The target is a histidine phosphatase family protein from Actinomycetota.

Target sequence: MTTLILLRHGRTDFNVSGRLQGSLDVPLGAAGRDQARAAARHLRVSYGTPNLLLTSPLLRAWDTAREIGSAVGAEAIADARLTQRSYGVWEGLTWDEVRERWPEQYAARMRGADPAIDGWGRSEVVAQRVADCLAEACRGARLVTVVSHGSAIMLGALRLLGLPASSTVLGKLPHGHWNVMTRSATGAWSLERYAIDPSAARLPRGVETQDVD

Starting binder: MNLKVEFQSEEDARQVIRGIGRQLREEAKEPSEEARLFRLRVFDSDGNVLERSIFKLSPGRVVSSRSRSRSRSSRSSRSSRSYRLVTEERVLGR

Predicted structure:
């Protein structure tokens, strides 16, 4: 039995301003650091030291993971498979700017499809690379903690559960929140807990018109 | 797909239930000879059923019904609430 913690990085200034991030290396904001510290304290008390602490190499995830590592006594190790979906040419834009310039591709994305735009990270590709990383990390471990991004976590989890990338069963975590998954001795994956809040009502979740991750 | 998931918020559980419903409606658009029943139950921390949803999938159609019960609160339920979603899927003969 392996316990897998899938944690979404803390908030960034682009999350506050509603600008799409994707592969852009936007740093963790002040509120996001507070979320990271709250998560770190909760994880230390609830789960202790993991066998492995993995993170996306992007700064917002890396800095979140370093806060966690300090509290739980583990070194954060970057893995490029945990990076966020690339938003391609939409990166740095607001959803309003995207809708104005690419109305048809925007509508496709709002229905959950991969839009036909340059540089877009295809959902099945993201799901596969994240799930492969998670499955590898969990072999022979009792506790694995992973810091990643909204789309990456959702798509990876769906794939581990045997669901297609187009599935609407799971949504994106709030920032600083985590899912708990388990892998049985026979290799079966289960989602045990969804969207655990490290600090109920103490950190604002933010009001965003749409998720910009 | 069979889920047994704990939530800290009833709204998060409802969000997942809505996502399941959307997925089932998309699946119903594909040709299928088999009807399927999907039963969802939401429990509070005392084991009381707060909500039941049933989705029946036939080719091109999802029929659903939902009932909701107001839970009798336990003495500590407000400050430490947890909710558990349990889903079951069964293939029906036609």

All structures and effects on binding described here come from a prediction model, and none is measured.

The first variant combines D12->V, R22->Q and Q23->L in the binder's first helix. D12 rests against target Y194, R22 grazes target T168, and Q23 hydrogen-bonds to target S167 and T168. The model suggests that these replacements greatly hinder recognition, and it finds no reliable placement for the binder. Leucine cannot make glutamine's side-chain hydrogen bond, which may contribute, but the effects cannot be separated.

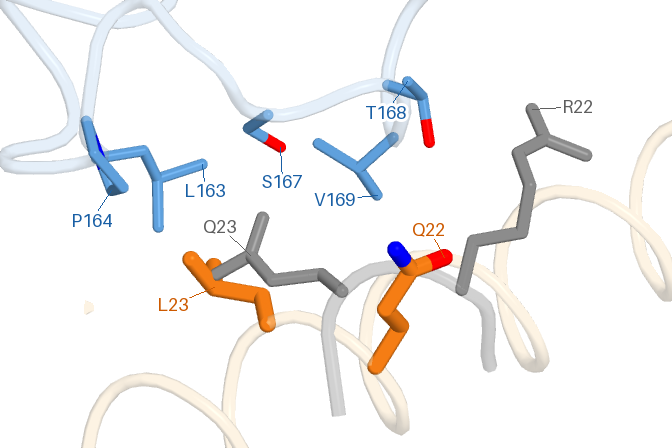
Q23->L and R22->Q beside target S167, T168 and V169, with old side chains gray, new ones orange and target residues blue. Throughout, dashed lines are the polar contacts of just the one model drawn; only those that persist from model to model count as bonds in the text.

Next come L3->R and K4->F in the first strand, with Q15->N in the helix. All three original residues make only glancing contact with the target: L3 with V169, K4 with L191 and E192, and Q15 with G171 and Y194. The predicted outcome is a steep decline, with no dependable pose. Such light contacts hardly explain it.

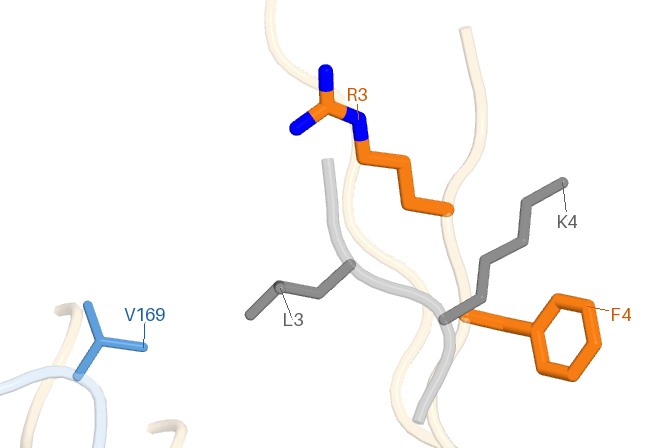
L3->R and K4->F near target V169, with the variant laid onto the earlier design's pose.

Another variant carries K4->L, V5->M and I20->V. Next to the lightly engaged K4, binder V5 sits against target L191 and R193, while I20 meets target V169 from the helix. With these replacements the binder is expected to hold much more loosely, and its position becomes uncertain. Methionine may be too long for the space at position 5, though it is not tested alone.

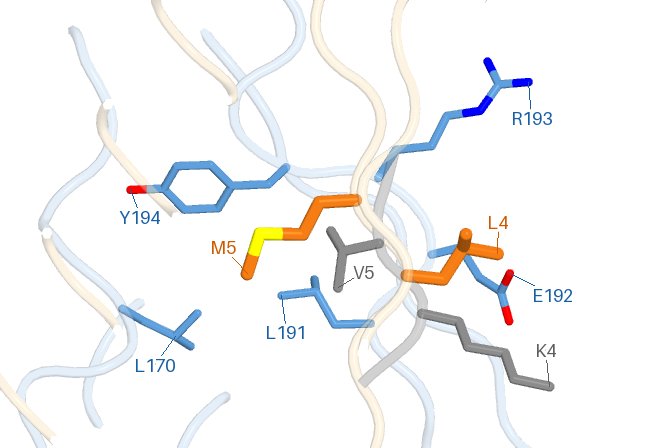
V5->M and K4->L beside target L191, E192, R193 and Y194.

E6->K alters the strand residue whose backbone pairs with target E192 and Y194 and whose side chain forms a salt bridge with target R193. Predicted binding trails far behind the starting design, and no clear complex emerges. Lysine could keep the backbone hydrogen bonds, so the likely cause is charge: attraction to R193 becomes repulsion.

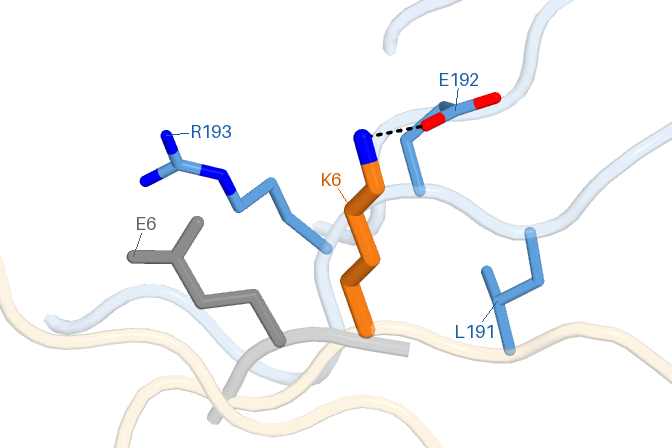
E6->K beside target L191, E192 and R193.

V5->T, E6->Q and F7->I change the stretch of binder strand that lies along target L191 to Y194, with F7 against Y194. Together they make the binder much worse in the prediction, leaving its placement unresolved. Added polarity at position 5, lost charge at 6 and a missing ring at 7 could each contribute.

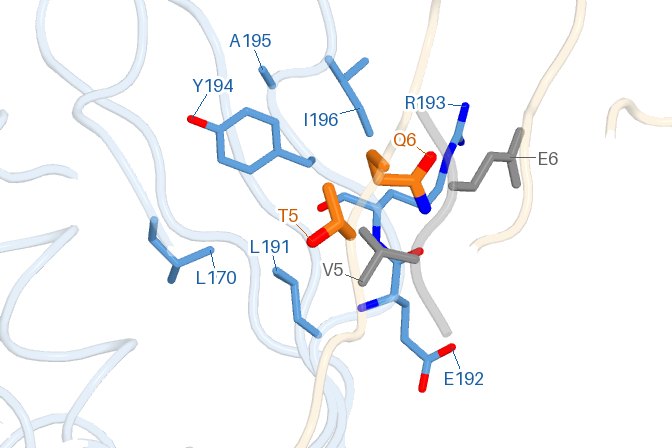
V5->T and E6->Q along target L191 to I196, with the variant laid onto the earlier design's pose.

V5->I and Q23->E alter the contacts with target L191 and R193 and with target S167 and T168, while F38->Y changes a second-strand residue with no steady target contact. The model suggests that recognition suffers badly, again without a trustworthy pose. The replacements look conservative, and no single one can be blamed. The starting design remains the best so far.

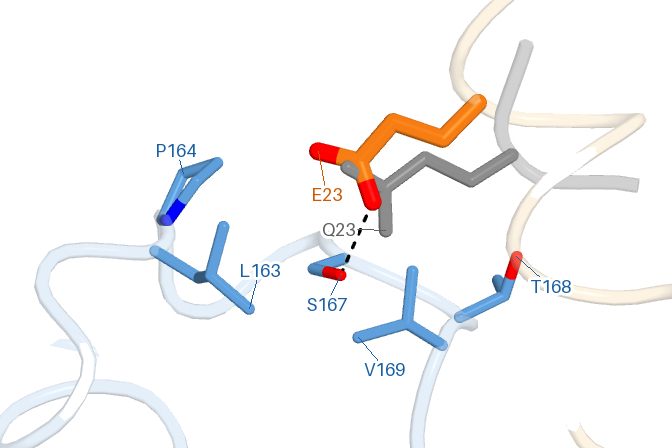
Q23->E beside target P164, S167, T168 and V169.

S9->R is made in the loop after the binder's first strand, where serine has no lasting contact with the target. The computed outcome is a large improvement, and this becomes the best design so far. R9 forms a salt bridge with target D197 and lies against target R202 and R205, while binder D12 gains a salt bridge with R205. The new charge pairs and added contact apparently outweigh the repulsion between neighboring arginines.

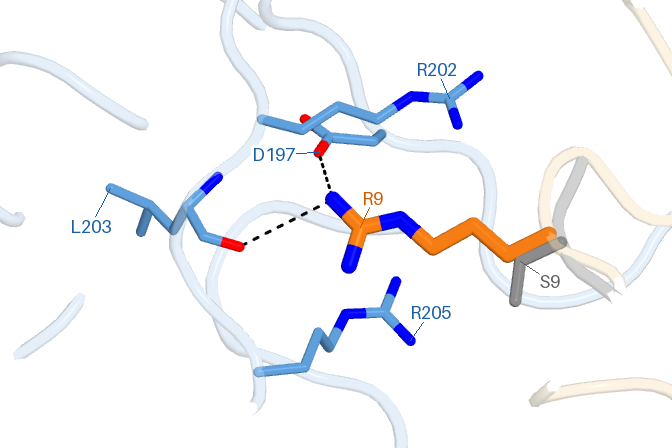
S9->R among target D197, R202, L203 and R205.

With R9 carried forward, V63->R changes a fourth-strand residue that does not engage the target. The binder is predicted to bind about as before. Arginine finds no partner there either, and the replacement is not kept.

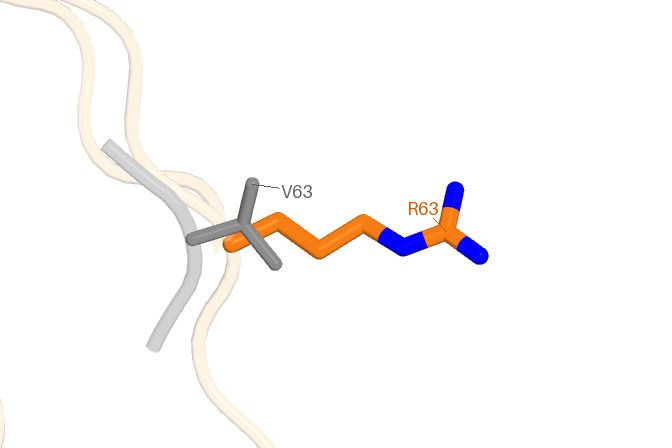
V63->R, with no target residue close enough to be drawn.

R9->Q, V16->S and R22->Y come together. Binder R9 bridges to target D197, V16 brushes target V169, and R22 now leans on target T168. Modelled binding falls far short of the best design so far. Q9 loses the salt bridge, and Y22 makes no steady contact. S16 hydrogen-bonds to the V169 backbone, but binder G19 loses its hydrogen bond to T168 and I20 its contact with V169. Both the loop and the helix seem to suffer.

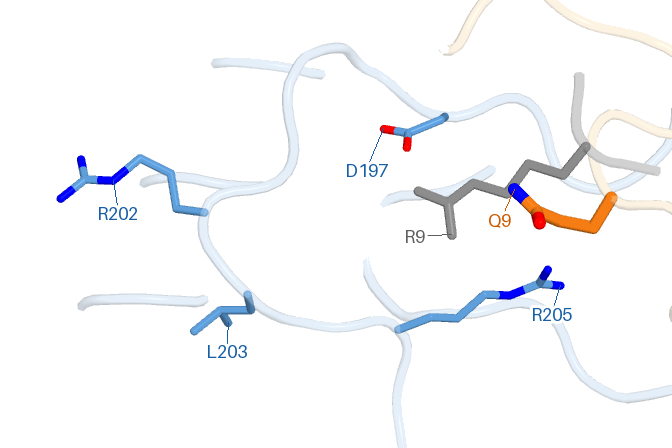
R9->Q near target D197, R202 and R205.

R9->T changes only the arginine that reaches target D197, R202 and R205. This makes the binder plainly worse in the prediction. Threonine just skims R202, and a new contact between binder V16 and target Y194 does not compensate. Like serine and glutamine, it is uncharged, which suggests that position 9 benefits from positive charge as well as reach.

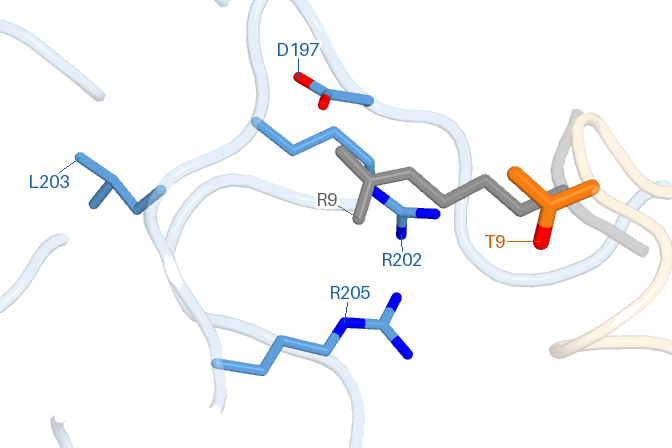
R9->T near target D197, R202 and R205.

R22->V shortens the helix side chain resting on target T168. The model suggests that this hinders recognition. Valine scarcely reaches T168, and the backbone hydrogen bonds from binder G19 and Q23 to that residue disappear. R22 may help seat the helix against this target loop, consistent with the loss of the G19 bond in the variant carrying tyrosine here.

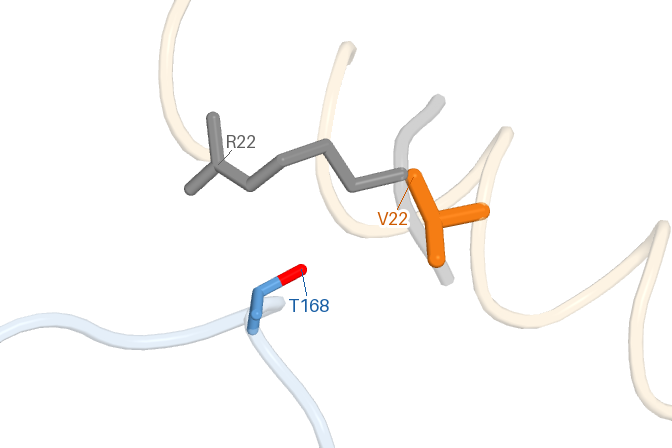
R22->V beside target T168.

V16->F puts an aromatic ring in the helix where valine only brushes target V169. The predicted result is a large decline. F16 reaches target V169, L170, L191 and Y194, yet binder Q23 loses its hydrogen bond to the T168 backbone. The rigid ring may nudge the helix out of place, so more hydrophobic contact need not mean a better fit.

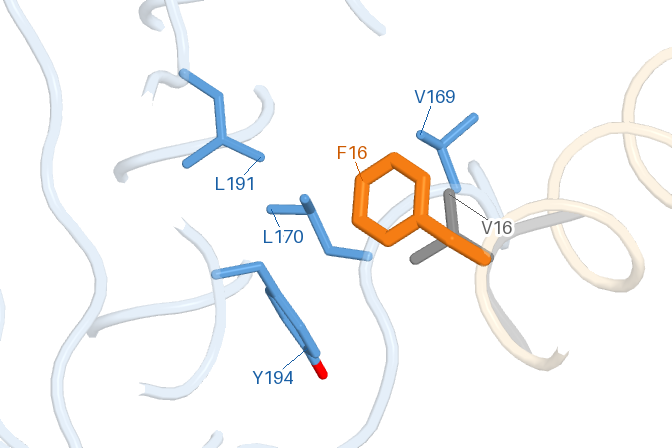
V16->F among target V169, L170, L191 and Y194.

The next variant combines V16->M, Q23->H and T87->V. Binder V16 is marginal to the interface, Q23 touches target S167, T168 and V169, and T87, in the fifth strand, has no steady contact. With these replacements the binder is expected to bind more tightly, and it becomes the best design so far. M16 settles against target Y194 as binder D12 leaves it. H23 keeps the S167 hydrogen bond, the backbone bond to T168 and the V169 contact, and adds target P164, while V87 stays clear of the target. Flexible methionine may fit where phenylalanine does not, and histidine offers both a flat face and hydrogen bonding, but the credit belongs to the set.

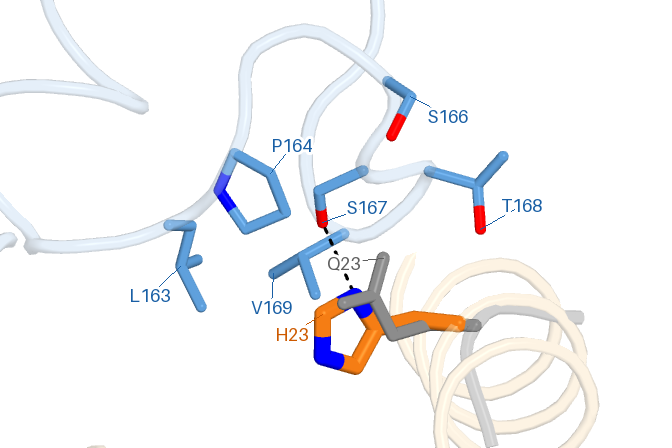
Q23->H beside target P164, S167, T168 and V169.

On that background come V5->W, Q8->N and G19->Y. Binder V5 sits against target L191 and R193, Q8 touches target I196 and R202 and hydrogen-bonds to the D197 backbone, and G19 bonds through its backbone to target T168. Predicted binding lags far behind the best design so far, with no credible pose. Large rings at positions 5 and 19 could crowd the interface, and asparagine may be too short to reach D197.

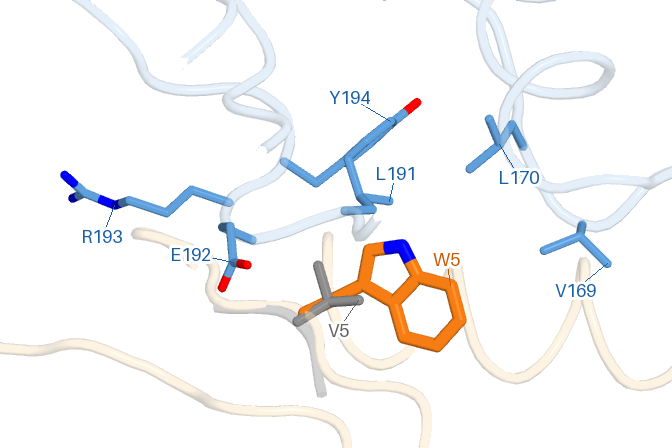
V5->W near target L191, R193 and Y194, with the variant laid onto the earlier design's pose.

D12->Y removes the helix aspartate paired with target R205. In the model the binder performs about the same. Tyrosine lies against target P174, Y194 and A195, while binder R9 loses contact with R205. New packing seems to balance the lost salt bridge, and D12 is retained.

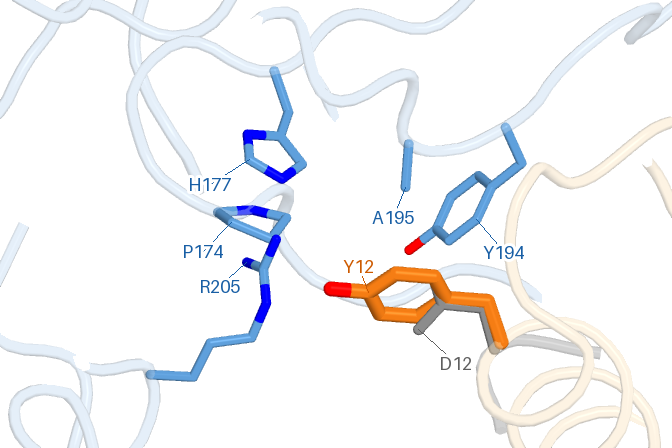
D12->Y among target P174, Y194, A195 and R205.

M1->L and I20->V change binder residues that touch target V169, and K56->V changes a third-strand residue with no steady contact. The model suggests that recognition is essentially unaffected. L1 shifts to target L163, V20 still meets V169, and binder M16 gains target L191. Valine therefore seems acceptable at position 20, at least in this setting, but none of these replacements is kept.

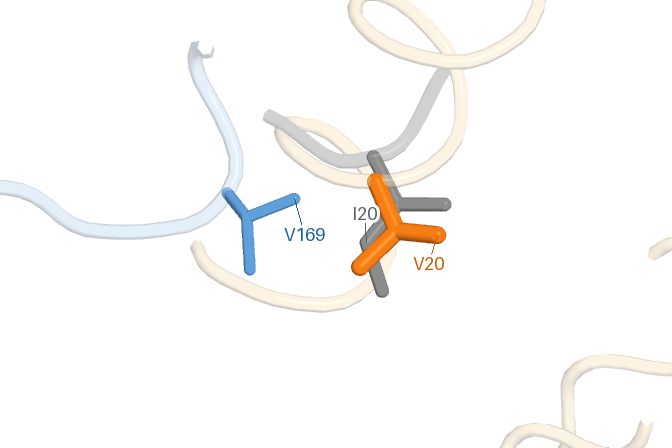
I20->V beside target V169.

S79->R is made in the binder's second helix, where serine has no persistent target contact. The predicted outcome is no real change. Arginine does not engage the target either, and it is not adopted.

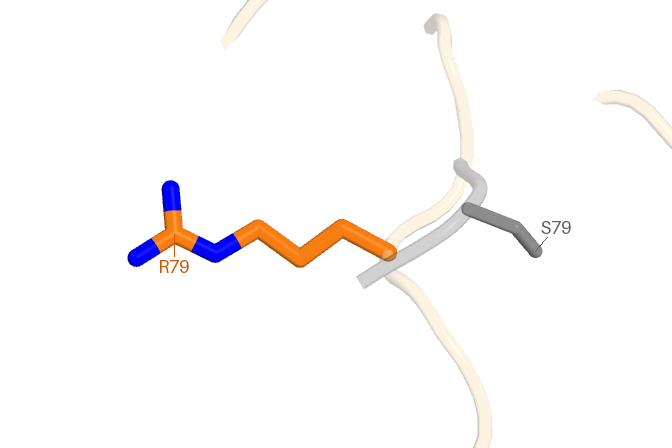
S79->R, with no target residue close enough to be drawn.

The best design overall carries S9->R, V16->M, Q23->H and T87->V. Its interface is modelled with confidence, and its predicted binding is far better than that of the starting design.

Final binder: MNLKVEFQREEDARQMIRGIGRHLREEAKEPSEEARLFRLRVFDSDGNVLERSIFKLSPGRVVSSRSRSRSRSSRSSRSSRSYRLVVEERVLGR

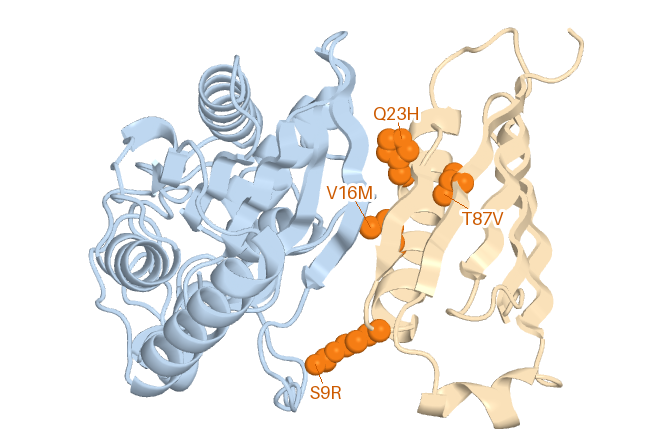
The whole final complex, with the target pale blue, the binder pale orange and the side chains that differ from the start as orange spheres.

The predictions favor a binder that pairs its first strand with target E192 to Y194 and seats its helix against the target loop from P164 to V169. On the binder's strand, they favor an acid at position 6 facing target R193. V5 and F7 are best left alone, although they were only changed in combinations. In the following loop, Q8 reaches the backbone of target D197, and arginine at 9, pairing with the D197 side chain, gives the clearest single gain.

On the binder's helix, position 12 accepts either aspartate for target R205 or tyrosine for the surface around target Y194. The favored arrangement has flexible methionine at 16, glycine at 19, a branched hydrophobic residue at 20, long arginine at 22 and a hydrogen-bonding side chain such as histidine at 23. The predictions argue against lysine at 6, short neutral residues at 9, phenylalanine at 16 and valine at 22, and they show no benefit from adding arginine where it cannot reach the target.